Nanobody swaps against a pyridoxamine 5'-phosphate oxidase N-terminal domain

The target was a pyridoxamine 5'-phosphate oxidase N-terminal domain-containing protein from Candidatus Omnitrophota.

Target sequence: MIFEAGMGYLATCDADQPRVRAMMPVMGDDGRLLAATFPATKKIGQIAKNPKVEVCFVDRKLSHCRIEGKASVSQEQALKEELWNKQMMLRQFFSGPEDPAFILIVIVPSRISLMNIGDKGYTEVPLA

Starting nanobody, numbered sequentially along the chain: QVQLVESGGGLVQAGGSLRLSCAASGFTFSYRVVHWYRQAPGKEREWVAAINVDDGYTHYADSVKGRFTISRDNAKNTVYLQMNSLKPEDTAVYYCNVLPGGDEPFFPSYWGQGTQVTVSS

Backbone model:
Amino acid sequence: MIFEAGMGYLATCDADQPRVRAMMPVMGDDGRLLAATFPATKKIGQIAKNPKVEVCFVDRKLSHCRIEGKASVSQEQALKEELWNKQMMLRQFFSGPEDPAFILIVIVPSRISLMNIGDKGYTEVPLA
Amino acid sequence: QVQLVESGGGLVQAGGSLRLSCAASGFTFSYRVVHWYRQAPGKEREWVAAINVDDGYTHYADSVKGRFTISRDNAKNTVYLQMNSLKPEDTAVYYCNVLPGGDEPFFPSYWGQGTQVTVSS
């Protein structure tokens, strides 16, 4: 569920104002979430000032997953190549993993909560 | 109805300057990131610079940093690219691009038709 290619909603802090936008985060090989973004977006500055984030994925059956964690902005080539190979749609937007317009958001999870429709409440997913 | 029109291209000697404009009609830039890209003959389109129209925050590709300046005039619904110290390798068609619904690489975007910049040695 949480690792499928699909839209995730990333919440960031703009001081005391919550902000949210749609993204397409993908689970990386080491359990971090990877997502592409463009330069000059406001989330970059928000994450730099406060790395606390949450991502919510919702599937078509209204099951959903909430991932708390800390985000960073990166241009680390190895991680960009990993995301490039995991997310083929990026070829529509970037010339390659070395494209300077390809900015990477890396999210380290601290808590993962899952709820399937019909459940009584959230179940925490063990990390690692 | 939605249009981006680039202008200001032309022929210039190496070391010279040009100012490109990107004007929007049918929508406003007021809350979006506007990008400049360029494409040289036989090469893939490459990203050049971006500006967040709300706060004026800018990013540049390393190949143009210090030589090019992106700016906006919100009253005119226009973004500019001031290109100084031009080199023959800056020769390309320059395009502006904006994402109307979001700033993530999965929303459709608008492109202009481009403006030719030719830098002679």
């Amino acid at each position: 569920m949480i690792f499928e290619a699909g839209m995730g909603y990333l919440a960031t802090c703009d001081a005391d104002q919550p902000r949210v936008r749609a993204m397409m985060p993908v689970m990386g090989d080491d359990g971090r979430l990877l997502a592409a973004t463009f330069p000059a977006t406001k989330k970059i500055g928000q994450i730099a000032k406060n790395p606390k984030v949450e991502v919510c994925f919702v599937d078509r059956k209204l099951s959903h997953c909430r991932i708390e964690g800390k985000a960073s902005v990166s241009q680390e080539q190895a991680l960009k190549e990993e995301l490039w190979n995991k997310q083929m749609m990026l070829r529509q937007f970037f010339s390659g993993p070395e494209d300077p317009a390809f900015i990477l958001i890396v999210i380290v999870p601290s808590r993962i909560s899952l709820m399937n429709i019909g459940d009584k409440g959230y179940t925490e997913v063990p990390l690692a | 109805q939605v249009q981006l029109v680039e202008s200001g291209g032309g022929l210039v000697q190496a070391g010279g300057s040009l100012r490109l404009s990107c004007a929007a009609s049918g929508f406003t830039f007021s809350y979006r990131v506007v990008h400049w890209y360029r494409q040289a003959p036989g090469k893939e389109r490459e990203w050049v610079a971006a500006i967040n129209v709300d706060d004026g925050y800018t990013h540049y590709a390393d190949s143009v940093k210090g030589r090019f300046t992106i700016s906006r005039d919100n009253a005119k619904n226009t973004v500019y690219l001031q290109m100084n110290s031009l080199k023959p390798e800056d020769t390309a068609v320059y395009y502006c691009n904006v994402l109307p619904g979001g700033d993530e690489p999965f929303f459709p975007s608008y492109w202009g038709q481009g403006t030719q910049v030719t830098v002679s040695s």

All structures and changes in binding described here came from prediction, and none was measured.

The first candidate made the swap D54→Q in the nanobody's CDR2, where the aspartate lay against target K42 and formed a salt bridge with it. The swap was expected to weaken the complex greatly, so the starting sequence remained the working design. The variant could not be placed reliably on the target. Glutamine is longer and uncharged, so losing the charge pair was a likely cause.

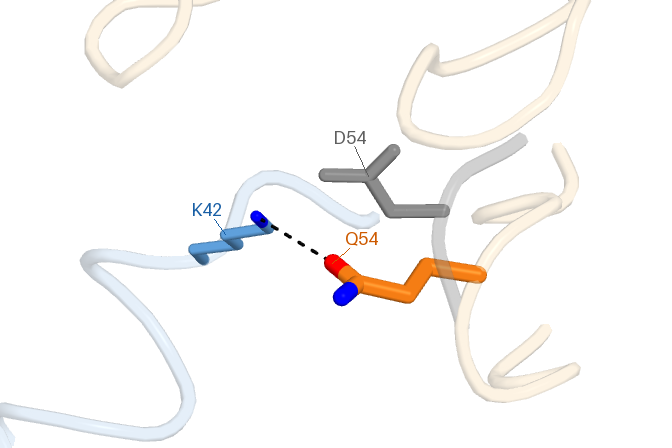
D54→Q beside target K42, with the old side chain in gray, the new one in orange and target residues in blue. Only one of the repeated predictions is pictured each time, with dashes for its possible hydrogen bonds; a bond that most other predictions lack is treated as absent in the text.

P105→V replaced a CDR3 proline that had no stable contact with the target. Given this swap, the variant was expected to bind about as well as the working design, and it was not kept. The valine reached target F38 and nanobody D103 met target K43, but these additions apparently counted for little.

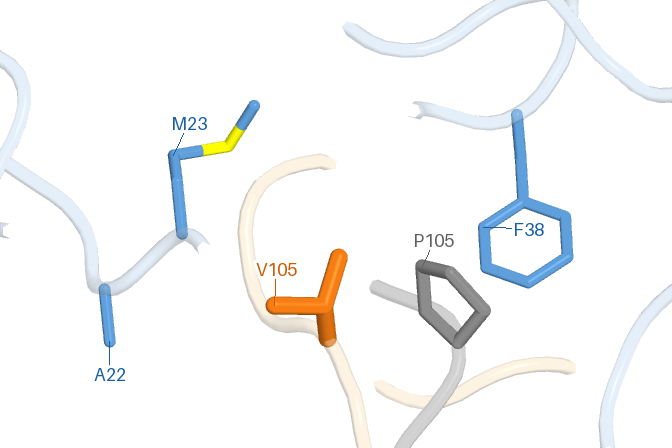
P105→V near target A22, M23 and F38, with the old nanobody laid onto the new pose.

E104→G removed a CDR3 side chain that also lacked a lasting contact. Predicted binding was roughly preserved, and the working design stayed as it was. The glycine made no steady contact either, although nanobody D103 gained a hydrogen bond to the backbone of target K43. The glutamate seemed to contribute little in this version of the loop.

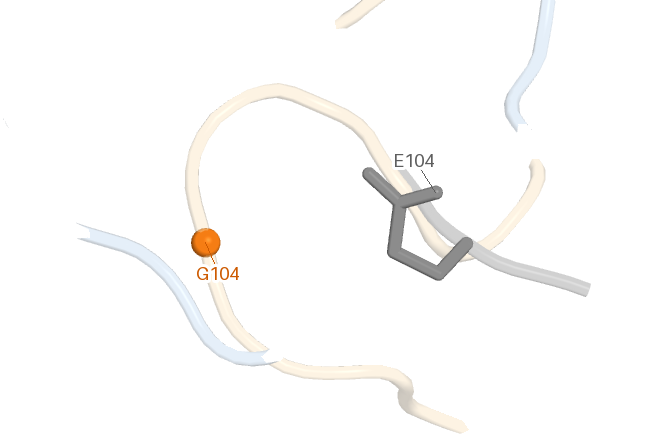
E104→G, with the old nanobody laid onto the new pose and no target residue near enough to draw.

In CDR2, N52→M replaced an asparagine that touched target A40 and K42 and hydrogen-bonded to the A40 backbone. The swap was expected to weaken the complex and was dropped. Methionine touched the same residues, but its side chain could not supply that bond, and nanobody D54 no longer rested against K42. The site probably suited a short polar group.

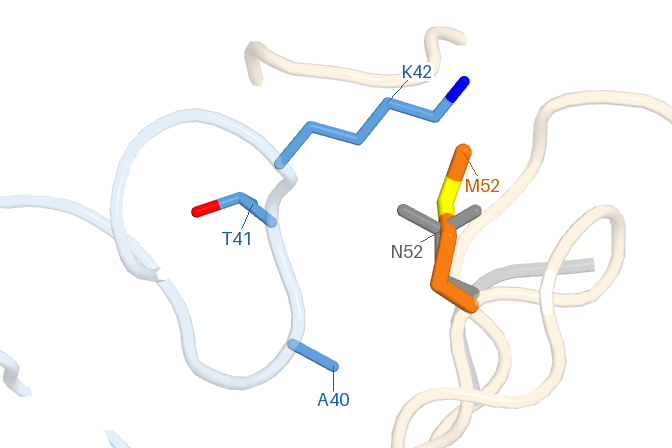
N52→M beside target A40, T41 and K42.

L99→R changed a CDR3 leucine that lay against target F38. With arginine there, the variant was expected to surpass the working design, and it took over that role. F38 was still the partner, so the contacts alone did not explain the gain. Arginine can lay its positive, flat end against an aromatic ring, which may have helped.

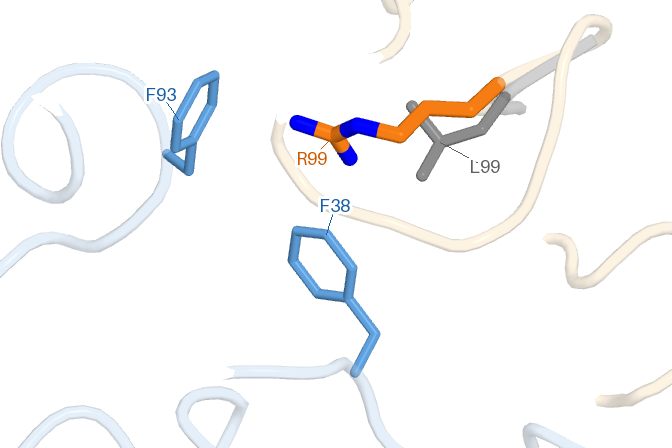
L99→R with target F38 and F93.

R99→Y then exchanged that arginine, resting on target F38, for an aromatic residue. Predicted binding was sharply diminished, and R99 stayed. The tyrosine touched target F38 and F93, while nanobody H59 picked up target A40 and nanobody E104 picked up target R21. More contacts did not mean a better design; perhaps the rigid ring fitted less well than a flexible chain.

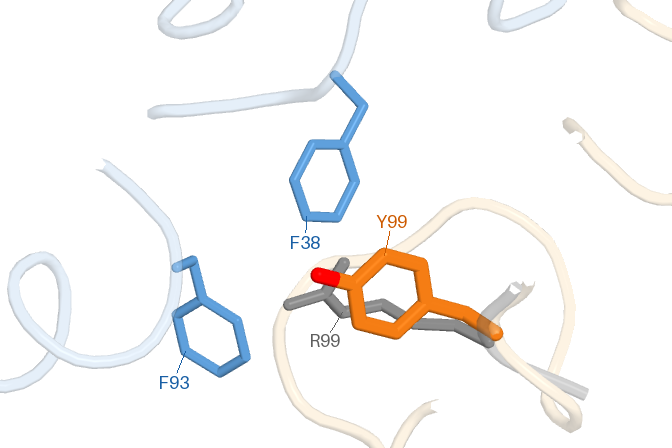
R99→Y with target F38 and F93.

A50→W enlarged a CDR2 residue that only grazed target P39 and A40. The swap was expected to weaken the complex severely and was set aside. No dependable binding arrangement emerged. The alanine probably sat in a space too tight for tryptophan.

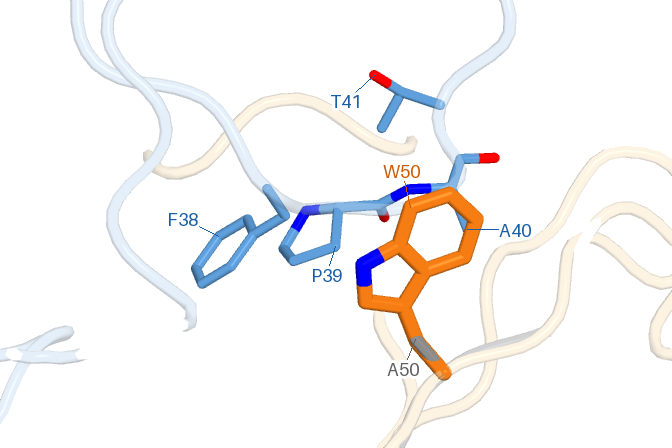
A50→W by target F38, P39, A40 and T41, with the variant laid onto the earlier design's pose.

G102→D added an acidic side chain at a CDR3 position with no regular target contact. Given the aspartate, the variant was expected to outperform the working design, and the swap was carried forward. D102 formed salt bridges with target R21 and K43 and hydrogen bonds to the backbone of K42 and K43. The surrounding loop rearranged: G101 bonded to the target K42 backbone and E104 reached target T37 and F38, while D103, P105 and F106 each gave up a contact. Placing a negative charge in this basic patch was the likely benefit.

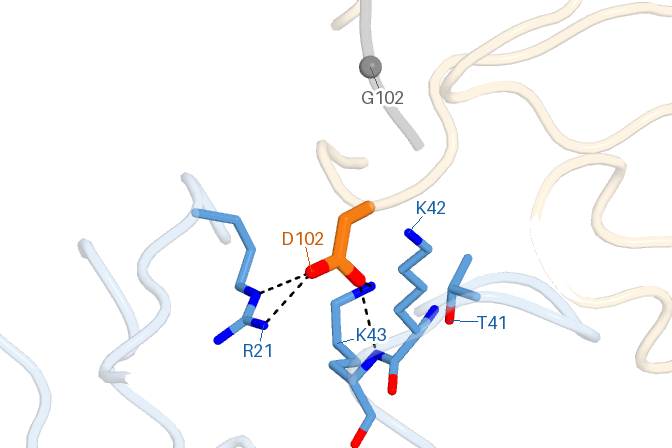
G102→D among target R21, T41, K42 and K43, with the old nanobody laid onto the new pose.

Next door, G101→Y replaced the glycine whose backbone now hydrogen-bonded to that of target K42. Modelled binding was about the same, and the glycine was retained. The tyrosine found no consistent partner and nanobody E104 left target F38, but nanobody H59 gained a bond to the target A40 backbone. The gains and losses may have cancelled.

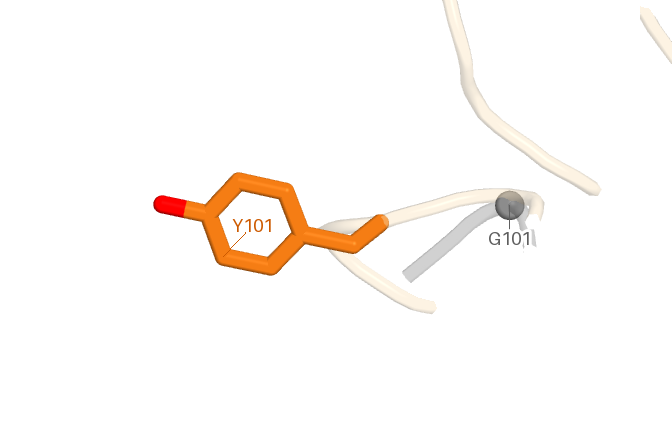
G101→Y, with no target residue near enough to draw.

D55→G removed a CDR2 aspartate that just brushed target K42. The swap was expected to weaken the complex substantially and was not adopted. The glycine had no stable contact, and the nanobody shifted on the target. Its D102 and F106 found new contacts, but V33 left target T41, and N52 and G101 lost their bonds to the target backbone. The aspartate may have held CDR2 in shape or added useful charge near K42.

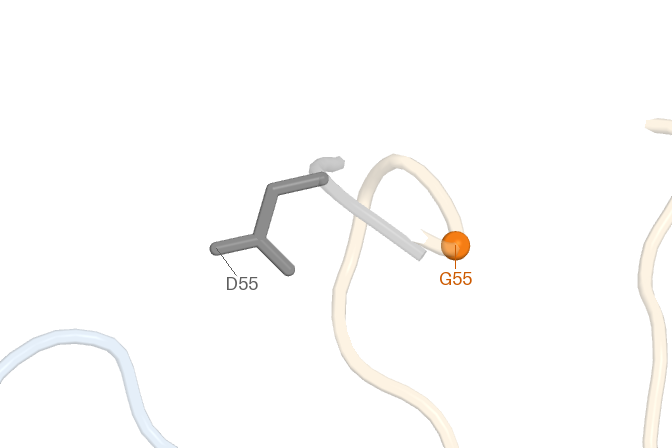
D55→G, with the old nanobody laid onto the new pose and no target residue close enough to show.

The next candidate combined Y57→D in CDR2 with F106→L in CDR3. The tyrosine had rested on target A40, and the phenylalanine on target M24 and M89. Given both swaps, the variant was expected to roughly equal the working design, and neither was kept. D57 hardly reached A40, while L106 lay against target M7, A22 and M24. Leucine plausibly suited this methionine-rich surface, though opposing effects of the two swaps could not be excluded.

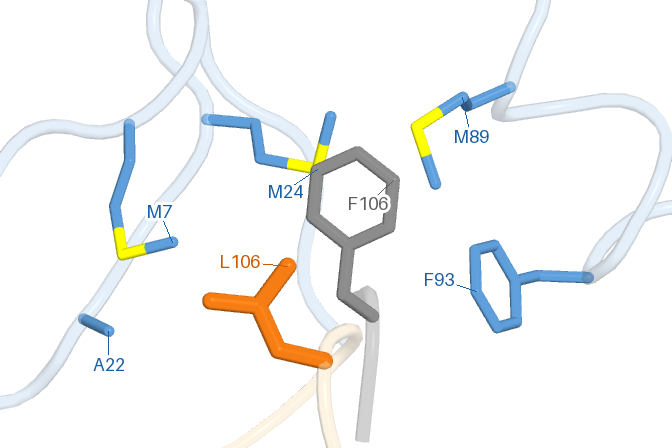
F106→L among target M7, A22, M24, M89 and F93.

P105→F returned to the CDR3 proline, which by now touched target M24. Predicted binding was enhanced, and this became the working design. The ring nestled among target M24, A36, T37, F38, F93 and F94. Nanobody D103 gained target R21 and a bond to the A22 backbone, and F106 gained target M23, although G101 and D102 lost backbone bonds to target K42 and K43. Filling a largely hydrophobic pocket probably outweighed those losses, a gain the smaller valine had not delivered in the earlier loop.

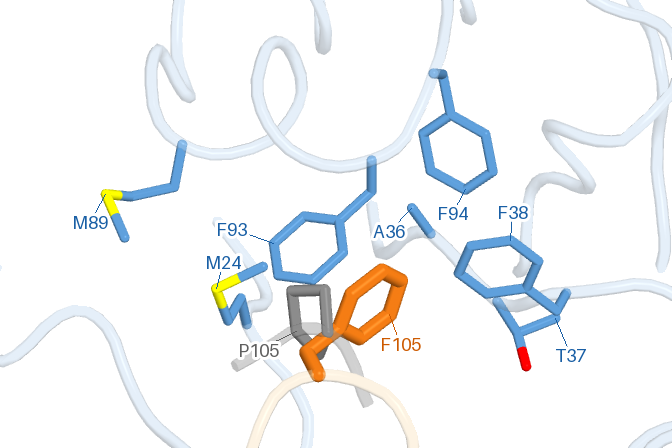
P105→F among target M24, A36, T37, F38, F93 and F94.

Y57→F and G101→N were tried together. The CDR2 tyrosine lay on target A40, and the CDR3 glycine made only glancing contact with target T41 and K42. The pair was expected to strengthen the complex, and both swaps were carried forward. F57 touched target I44 as well as A40, and N101 lay against K42 and hydrogen-bonded to its backbone, while nanobody D103 left target R21. Either the nonpolar contact or the hydrogen bond could have helped, since neither swap was tested alone.

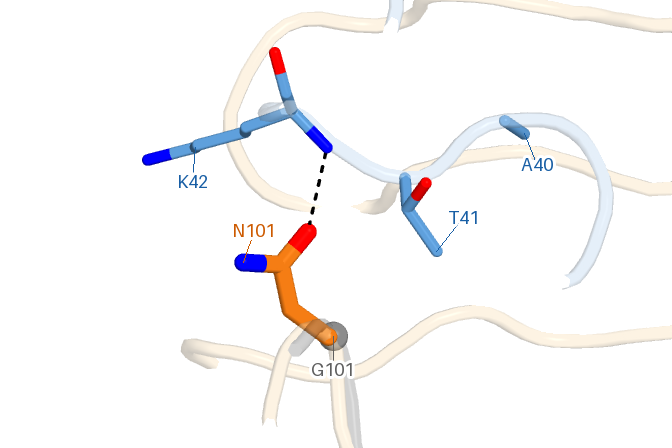
G101→N beside target A40, T41 and K42.

H59→V changed a CDR2 histidine that leaned on target P39. With valine, the variant was expected to match the working design, more or less, so the histidine stayed. V59 touched target P39 and A40, but nanobody F57 lost target I44. The result looked like an even trade of nonpolar contacts.

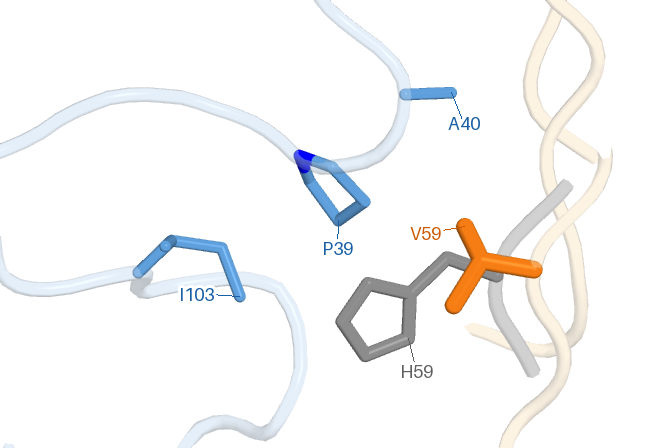
H59→V near target P39, A40 and I103.

E104→S shortened a CDR3 glutamate that now formed a salt bridge with target K43, hydrogen-bonded to T37 and the F38 backbone, and lay against F38. Predicted binding was diminished, and E104 was kept. The serine only skimmed target A22. Nanobody D102 and F105 gained contacts, while H35, D54 and D103 each lost one. Removing the glutamate had been harmless in the starting design, so its value probably arose once the altered loop brought it to these partners.

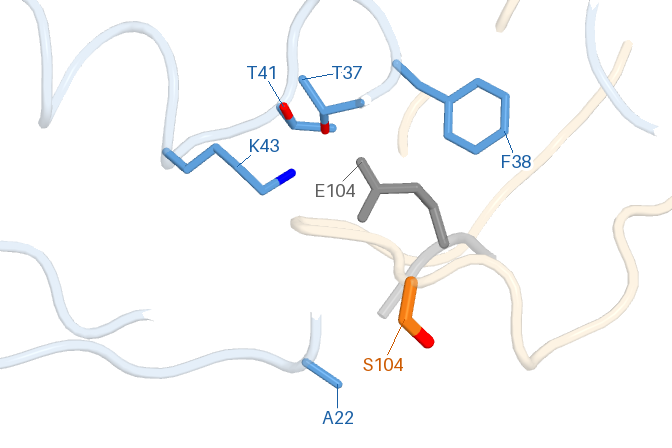
E104→S near target A22, T37, F38, T41 and K43.

R99→Y was tried again in the updated CDR3, where the arginine still sat against target F38. The swap was expected to weaken the complex greatly and was discarded. Tyrosine kept the F38 contact; nanobody D102 gained contact with target K43 and its backbone, and D103 lost its bond to target A22. These small shifts hardly explained the drop, but the repeat suggested that tyrosine itself suited the position poorly.

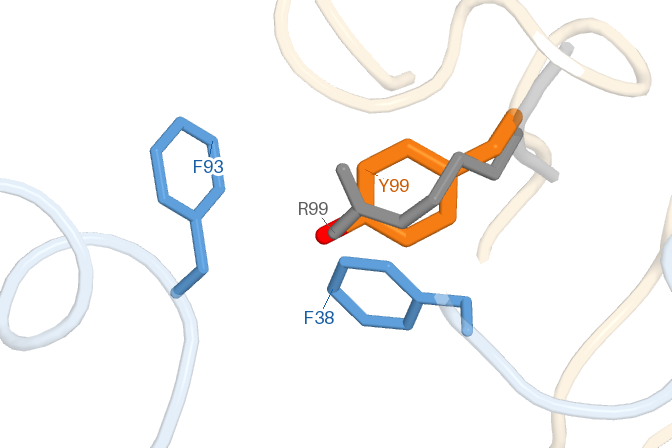
R99→Y in the updated loop, with target F38 and F93.

D102→Q and F105→L were combined in CDR3. The aspartate had formed salt bridges with target R21 and K43, and the phenylalanine had filled the pocket around target F38, F93 and F94. Given the pair, the variant was expected to fall far short of the working design, and both were rejected. Q102 touched only target K42 and L105 only target M23 and M24, while nanobody N101 and D103 lost their bonds to the target backbone. Lost charge and an emptier pocket were both plausible causes, and their shares could not be separated.

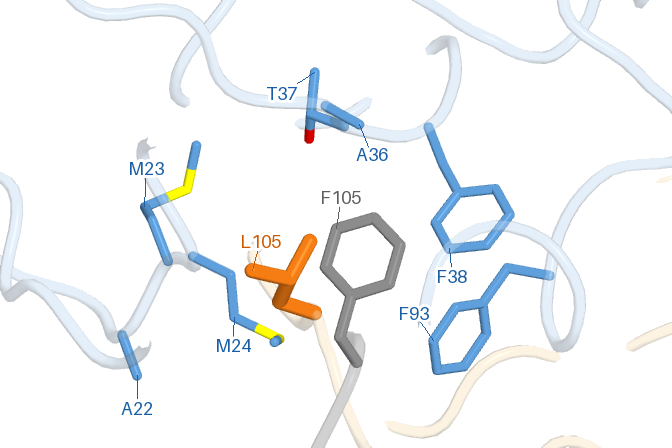
F105→L among target M23, M24, A36, T37, F38 and F93.

H35→D replaced a CDR1 histidine that rested against target F38. Modelled binding was reduced, and the histidine was retained. The aspartate made no lasting contact and nanobody V33 left target T41, though nanobody R99 gained a bond to the target P39 backbone. A short, charged side chain was probably a poor neighbour for the F38 ring.

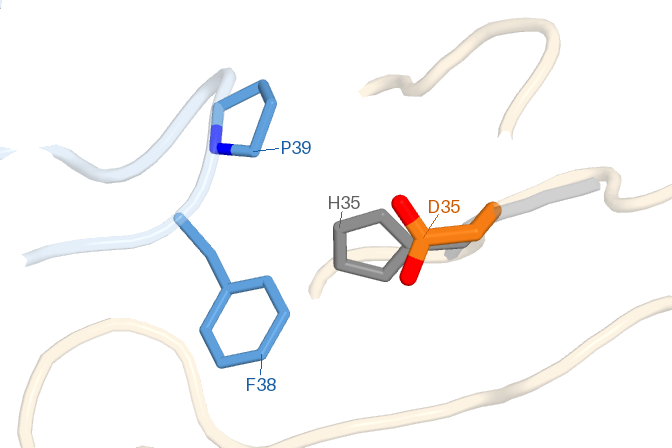
H35→D beside target F38 and P39.

The best design overall carried Y57→F, L99→R, G101→N, G102→D and P105→F. It was predicted to bind far better than the starting nanobody, with a confidently modelled interface.

Final sequence: QVQLVESGGGLVQAGGSLRLSCAASGFTFSYRVVHWYRQAPGKEREWVAAINVDDGFTHYADSVKGRFTISRDNAKNTVYLQMNSLKPEDTAVYYCNVRPNDDEFFFPSYWGQGTQVTVSS

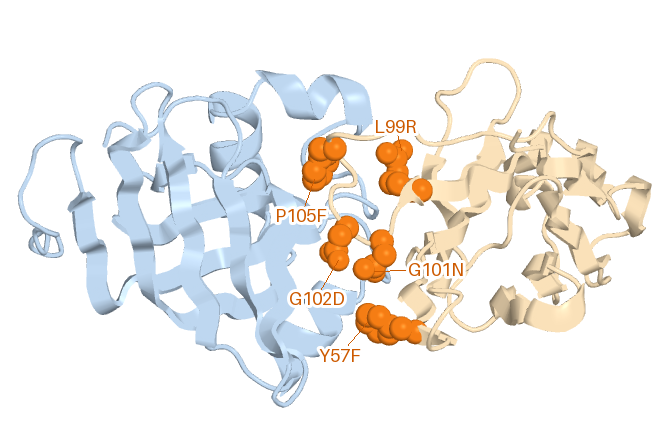
The whole final complex, with the target in pale blue, the nanobody in pale orange and the side chains that differ from the start as orange spheres.

Taken together, the predictions favored acidic nanobody residues facing the target's basic patch: D54 at K42, D102 between R21 and K43, and E104 at K43. They also favored a large hydrophobic ring at nanobody position 105, in the pocket lined by target M24, F38, F93 and F94, with H35 and R99 against target F38. Short polar side chains, N52 and N101, bonded to the target backbone at A40 and K42, although N101 was only assessed together with F57. Nanobody V33, W47, F57, H59 and F106 supplied the surrounding packing, and position 59 accepted valine as well.

The predictions disfavored removing the acids at nanobody positions 54 and 55, or at 104 once it was engaged, and changing D102 and F105 together to glutamine and leucine. They also argued against tryptophan at 50, methionine at 52, aspartate at 35 and tyrosine at 99, even where that tyrosine added contacts.